Substitutions in a minibinder against a Paenibacillus IS110 family transposase

The target is an IS110 family transposase from Paenibacillus, and the sequence used may represent a single domain. The site considered here comprises several β-strands and their adjoining loops.

Target sequence: MEPVVGVDVAKGSSVIQAFQKRNEPVGKAIVIEHVASGFEQFTEVLGALQAETGVAPVVVLEATGHYHRALVSCLNRSGYTYYIVNPLPSNRAKGTQFTQS

Starting binder, 80 residues: MSELRRRVLRVSLYYPVFYIPRYYGRAGVSALTEEFARDFFPGDEEALRQMERFIRFFRRVRREDPSVDAWEALSRFRID

The predicted pose of the binder on its target:
Amino acid sequence: MEPVVGVDVAKGSSVIQAFQKRNEPVGKAIVIEHVASGFEQFTEVLGALQAETGVAPVVVLEATGHYHRALVSCLNRSGYTYYIVNPLPSNRAKGTQFTQS
Amino acid sequence: MSELRRRVLRVSLYYPVFYIPRYYGRAGVSALTEEFARDFFPGDEEALRQMERFIRFFRRVRREDPSVDAWEALSRFRID
């Protein structure tokens, strides 16, 4: 089972919370700034989850307006799969793999 | 409650919304049960309450429009 990282995107910053297993949040939620150091912190969280579990985490994010663009660019460069909760069913800001159920 | 806490509660719903369609398939509504919610947040009563509220909301929306998936329902849902 992949670990999941939930991200609530806002202007200039995001709140992130990792989950490793059913009912198991990993650490406390943290806030990252939408700047290079914040994105480095974010990828460190993803890398730590991957190292601990042996599986690349999946990122789930909600965005309003265009604030998620830099975060999605970071995810695309890093190669992590992501899902955007709040878009219309469209190709806008989708990850490398898009899953529908 | 604080704004940070509200945002964390909302983020907590992303995990089951991802989990349900990926691991229960197209029977997502049948997998959204109170038993499932109790398994996800046994130590956080407010997160459990919001999860149960979301489950009831999703079921209502699906009854009215079966084409709505869990992601779309979550985008309409608000932490109270």

All structures and binding outcomes below come from computation rather than measurement. Each round makes two substitutions in the reference, the best design up to that point. The first reference is the starting binder, which has no reliably modelled position on the target.

Round 1. In the R7L/R10W variant, binding is predicted to be weaker than in the reference. Two positively charged residues on the binder's first helix become hydrophobic. Neither design docks reliably, so there are no contacts to explain the difference.

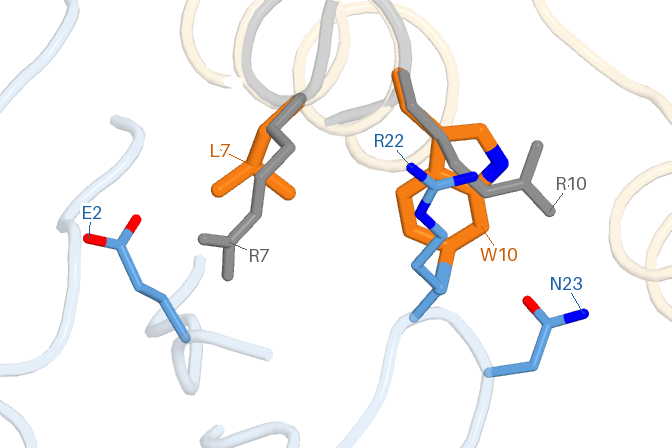
R7L and R10W with target Glu2, Arg22 and Asn23, the old binder overlaid on the new pose; in close-ups, old side chains are gray, new ones orange and target residues blue. In every panel, a dashed line is a polar contact in that particular model; the text follows the consensus of the predictions, so the two can differ.

Round 2. The substitution set S12F/Y23K is predicted to underperform the reference. On the same helix, a small polar side chain becomes aromatic and an aromatic one becomes charged. The binding geometry stays uncertain, leaving the cause open.

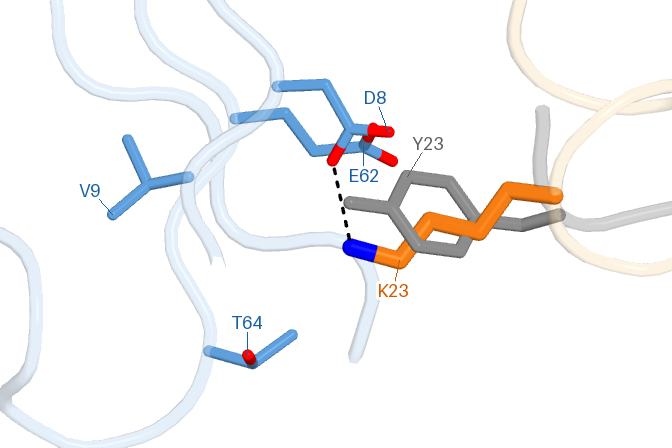
Y23K with target Asp8, Val9, Glu62 and Thr64, the old binder overlaid on the new pose.

Round 3. L4A with R38Q renders the binder less potent in the prediction. The pair shortens a hydrophobic side chain in helix 1 and removes a charge from helix 3. Neither position has dependable target contacts before or after.

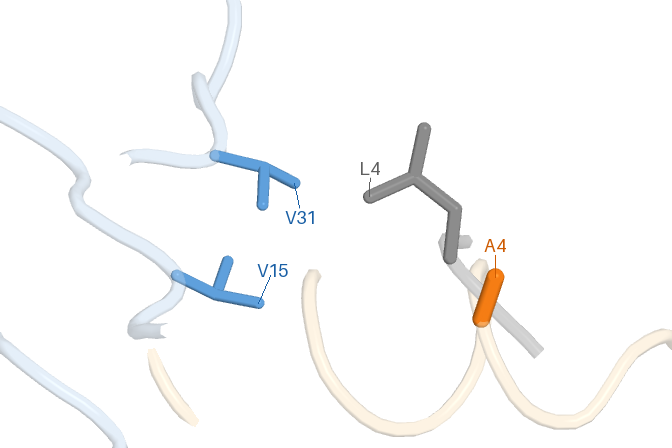
L4A with target Val15 and Val31.

Round 4. L4I with R7V is expected to disfavor complex formation. Both new residues are β-branched, which generally suits a helix less well than leucine or arginine. That is a possible cost, but the interface remains unresolved, and the starting binder stays the reference.

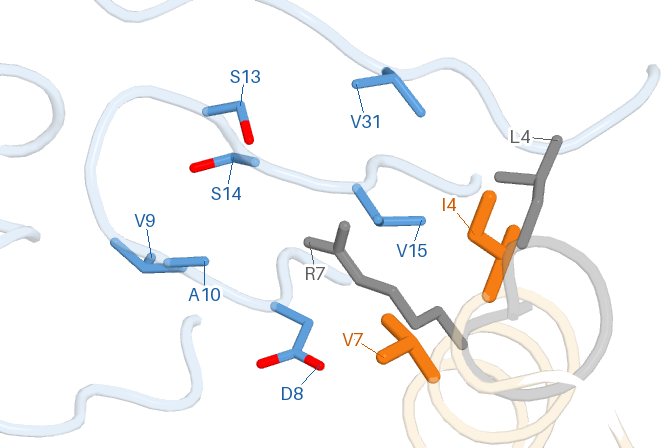
R7V and L4I with target Asp8, Val9, Ala10, Val15 and Val31.

Round 5. Introducing S12N and Y14L increases the predicted affinity. A defined complex now appears, in which binder Leu14 rests against target Gly6 and Glu62 while binder Asn12 grazes target Gln17 and Phe19. Glycine has no side chain, so leucine may settle close to the strand where the larger tyrosine could not. The two contributions cannot be separated, and both substitutions pass into the new reference.

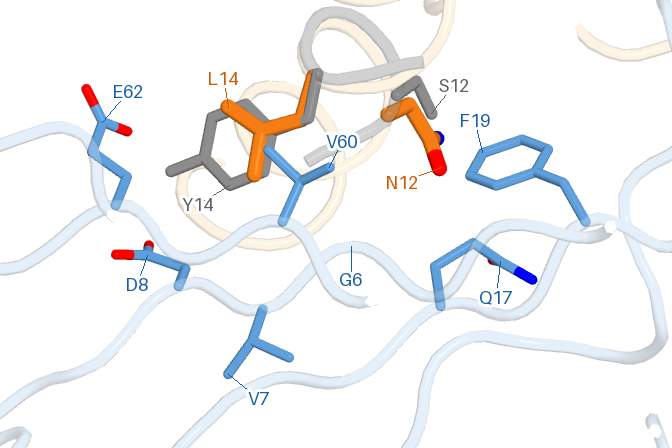
Y14L and S12N with target Gly6, Gln17, Phe19, Val60 and Glu62.

Round 6. The N12S/I20V variant is predicted to bind more weakly than the reference. Restoring serine gives up the light contact of binder Asn12 with target Gln17 and Phe19, and the docking becomes uncertain again. Binder Ile20 has no persistent target contact, so the result suggests a role for Asn12, although shortening Ile20 could affect the binder's own fold.

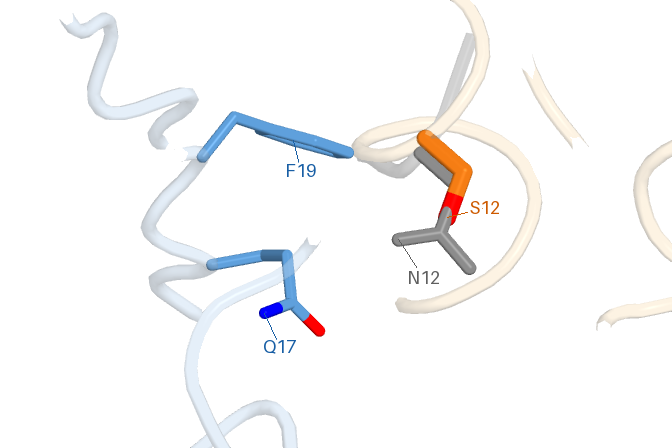
N12S with target Gln17 and Phe19.

Round 7. The set L14Y/D39E falls behind the reference in predicted binding. Tyrosine returns where binder Leu14 meets target Gly6 and Glu62, and binder Asp39, which only brushes target Asn23, is lengthened. No dependable complex results. This agrees with a preference for leucine at position 14, but D39E may also contribute.

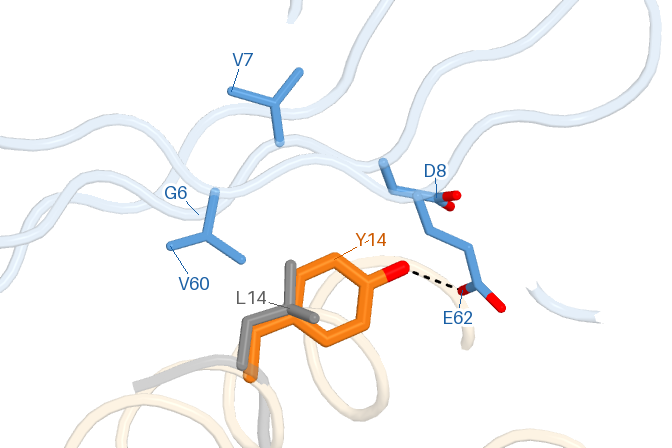
L14Y with target Gly6, Val7, Asp8, Val60 and Glu62.

Round 8. L14D with E72L makes the binder far less potent in the model. Aspartate replaces the leucine lying against target Gly6 and Glu62, plausibly exchanging nonpolar packing for repulsion between two acids. Binder Glu72, in helix 5, has only marginal contact with target Thr96. The variant cannot be placed with confidence.

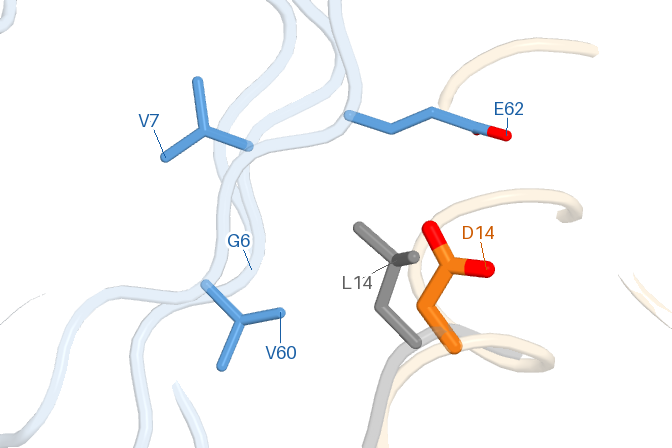
L14D with target Gly6, Val7, Val60 and Glu62, the variant overlaid on the earlier pose.

Round 9. Y24N with F36Y is predicted to disfavor complex formation. Neither binder Tyr24 nor Phe36 touches the target consistently in the reference, yet the variant loses its defined position. The contacts do not account for this; altered packing within the binder is one possibility.

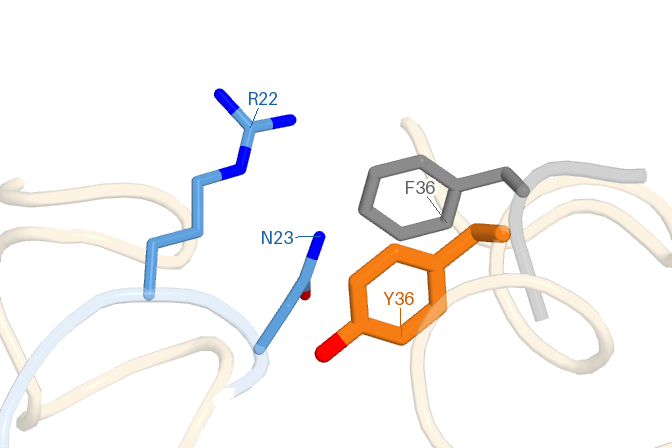
F36Y with target Arg22 and Asn23, the variant overlaid on the earlier pose.

Round 10. Introducing V11K and F40I sharply lowers the computed affinity. Binder Val11 lies along target Gly6, Val7 and Asp8, and binder Phe40 rests on target Asn23. No reliable docking survives. Although lysine could in principle pair with Asp8, burying its charge against the strand is probably costly. Loss of the Phe40 ring may add to the effect.

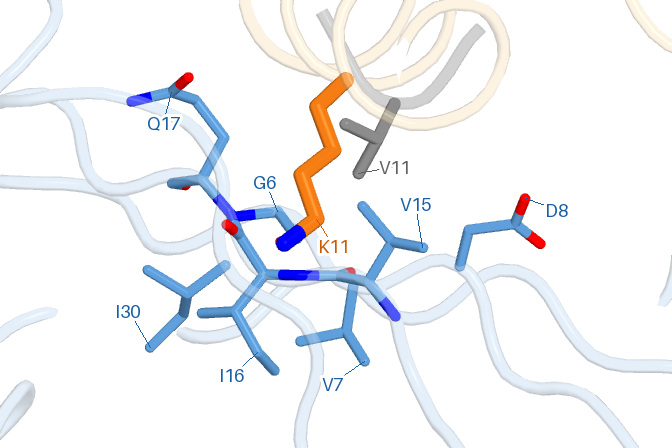
V11K with target Gly6, Val7, Asp8, Val15 and Ile16, the variant overlaid on the earlier pose.

Round 11. In the N12L/L74Q variant, predicted binding is much weaker than in the reference. Binder Asn12, at the edge of target Gln17 and Phe19, loses its amide, while binder Leu74, which has no regular target contact, becomes polar. The complex is no longer well defined. Such slight contacts hardly explain so large a decline, and Leu74 may support the binder's fold.

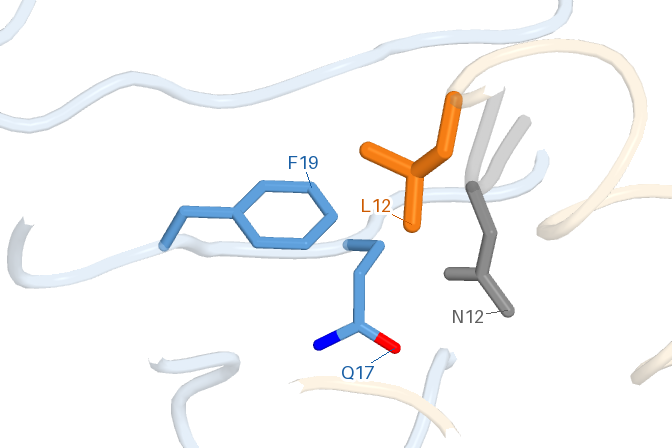
N12L with target Gln17 and Phe19, the variant overlaid on the earlier pose.

Round 12. The set V11I/P21V is predicted to outperform the reference by a wide margin. Binder Ile11 keeps valine's contacts with target Gly6, Val7 and Asp8 and also reaches Val15, Ile16, Gln17 and Phe19, so its extra carbon appears to fill space between two strands. Binder position 21 has no lasting target contact with either residue, but removing proline may regularize helix 1. Either substitution could therefore drive the gain.

The interface also shifts. Binder Leu4 gains target Val15, binder Tyr19 gains target Arg22, and binder Leu14 leaves target Gly6 and picks up Val85, while binder Phe40 releases target Asn23. This variant becomes the reference.

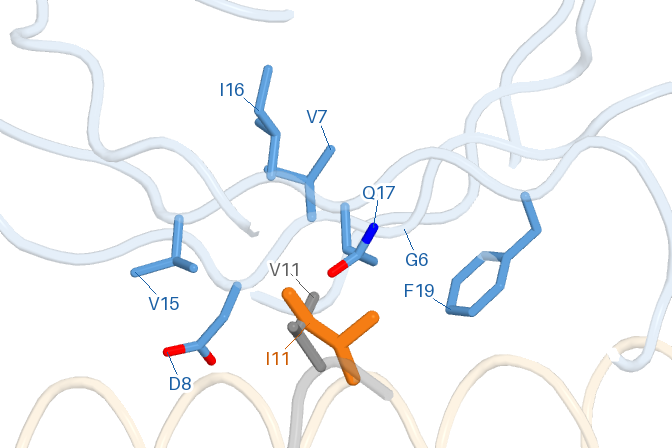
V11I with target Gly6, Val7, Asp8, Val15, Ile16, Gln17 and Phe19.

Round 13. L14Q with R22F renders the binder much less potent by prediction. In the reference, binder Leu14 sits against target Val60, Leu61, Glu62 and Val85, a largely nonpolar patch that probably suits an amide poorly. Binder Arg22 forms a salt bridge with target Glu2 and a hydrogen bond with target Tyr83, neither of which phenylalanine can supply. The variant has no trustworthy docking, and either loss could be responsible.

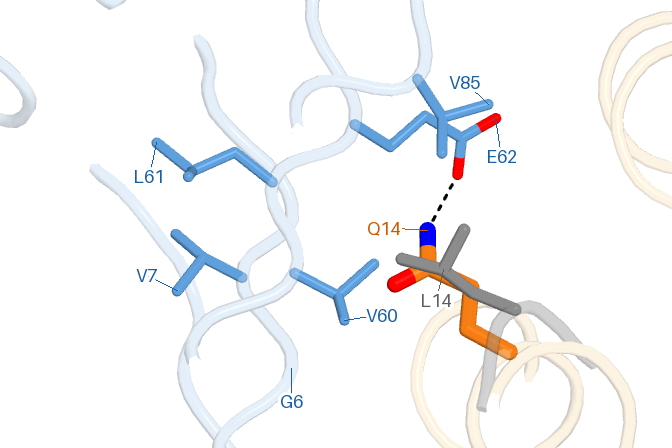
L14Q with target Val60, Leu61, Glu62 and Val85.

Round 14. R7Y with I11Q is expected to strongly disfavor complex formation. Binder Arg7 engages target Asp8 through both a salt bridge and a hydrogen bond to its backbone, and also lies against target Val15. Tyrosine lacks that charge, while glutamine puts a polar group into the broad, mostly nonpolar contact of binder Ile11. The binder's placement becomes uncertain, plausibly because two neighboring anchors are removed together.

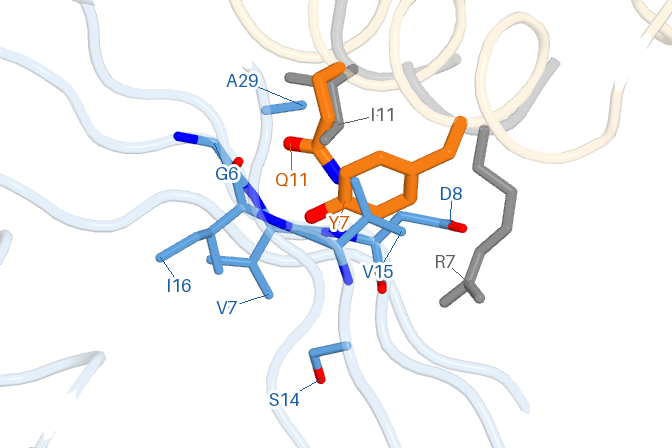
I11Q and R7Y with target Gly6, Val7, Asp8, Val15 and Ile16, the variant overlaid on the earlier pose.

Round 15. Introducing Y15E and Y23V greatly decreases the predicted affinity, although the binder remains docked. Binder Tyr15 covers target Val4, Phe19 and Arg22 and hydrogen-bonds to the backbone of that arginine. Glutamate keeps only the packing on Phe19 and bonds to the backbone of target Asn23 instead. At binder position 23, valine loses tyrosine's contact with target Met1 and its hydrogen bond to target Glu2.

Binder Ile11 and Leu14 also lose target Gln17 and Val85, respectively. Binder Phe40 gains packing and a backbone hydrogen bond with target Asn23, apparently too little to offset the lost aromatic surface.

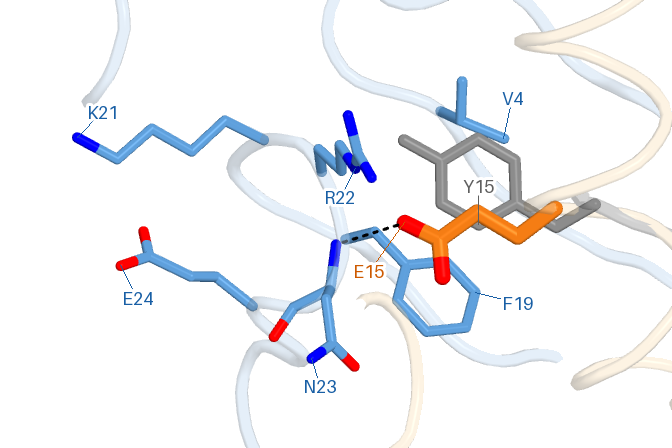
Y15E with target Val4, Phe19, Arg22 and Asn23.

Round 16. The R10N/F18K variant is modelled as binding far more weakly than the reference. Binder Arg10 forms a salt bridge with target Glu62, which neutral asparagine cannot replace. Binder Phe18 lies on target Val58, Val60 and Tyr83, a hydrophobic surface that would poorly accommodate lysine's charge. Both changes are plausible reasons why no clear complex remains.

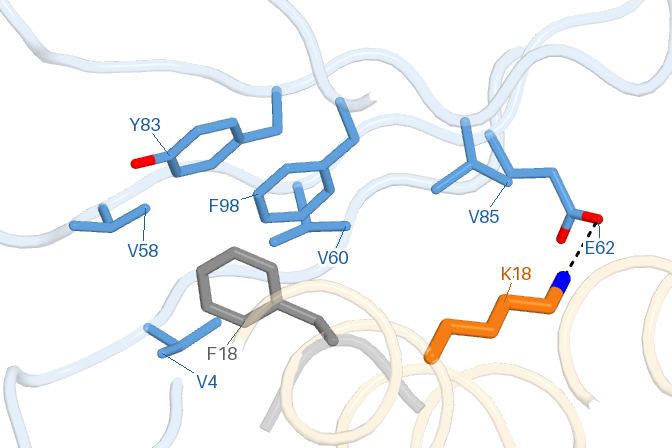
F18K with target Val58, Val60, Tyr83, Val85 and Phe98.

Round 17. The set V8Q/Y23E surpasses the reference in predicted binding. Binder Val8 only skims target Val15 and Ala29, whereas the longer glutamine settles against Ala29. Binder Glu23 retains contact with target Met1 but gives up tyrosine's hydrogen bond to target Glu2. Elsewhere, binder Arg22 gains target Met1 and binder Phe36 gains target Arg22.

These small additions may explain the improvement, though neither substitution is tested alone. The tyrosine at position 23 appears dispensable, which points tentatively to Y15E as the larger problem in round 15. Both new residues are carried into the reference.

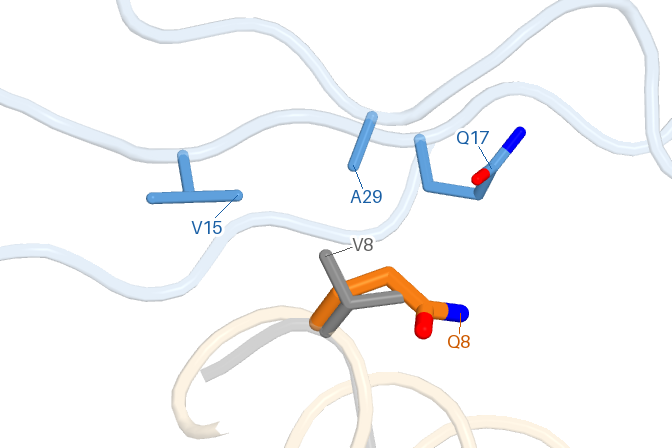
V8Q with target Val15, Gln17 and Ala29.

Round 18. R7E with F40L leaves the binder far less potent in the calculation. Reversing the charge of binder Arg7 removes its salt bridge to target Asp8 and probably introduces repulsion. Binder Phe40, which now rests on target Arg22, loses its ring at the same time. The variant has no dependable binding geometry, and the reference stands.

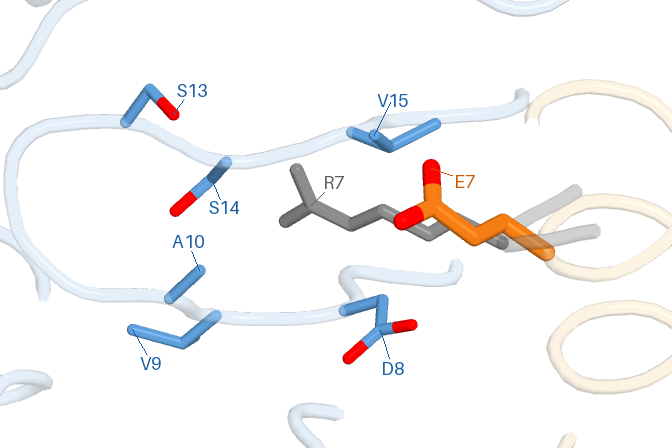
R7E with target Asp8, Val9, Ala10 and Val15.

The best design overall is that of round 17, which carries V8Q, V11I, S12N, Y14L, P21V and Y23E. It is predicted to bind far better than the starting binder, through a confidently modelled interface.

Final binder: MSELRRRQLRINLLYPVFYIVREYGRAGVSALTEEFARDFFPGDEEALRQMERFIRFFRRVRREDPSVDAWEALSRFRID

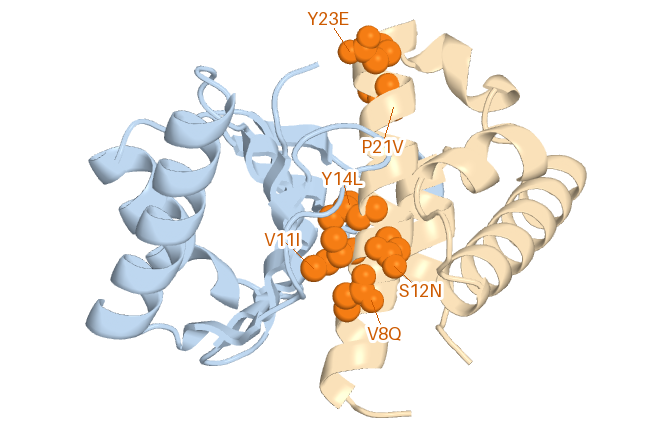
The whole final complex, with the target pale blue, the binder pale orange and the side chains that differ from the start as orange spheres.

For this target, the predictions favor a helix that lays a nonpolar face across the strands. On the binder, that means isoleucine at position 11 over target Gly6, Val7 and Val15 to Gln17, and leucine at 14 against target Val60 and Val85. Aromatic residues continue the face, with binder Tyr15 on target Val4, Phe19 and Arg22, and binder Phe18 on target Met1, Val58, Val60, Tyr83 and Phe98. Around it, arginines at binder positions 7, 10 and 22 pair with target Asp8, Glu62 and Glu2, respectively.

The favored design also has amides at positions 8 and 12 and no proline at 21. Binder Tyr19, Phe36 and Phe40 pack on target Arg22, and binder Asp39 forms a salt bridge with it. Helix 5 adds Trp71 against target Val85, Thr96 and Phe98, a contact that no round tests.

The predictions argue against charged or amide side chains at binder positions 11, 14, 15 and 18, tyrosine at 14, loss of the three arginines, and aliphatic replacements for Phe40. Because every substitution is made as one of a pair, these preferences are inferences, best supported at positions 7, 11 and 14, where several variants agree.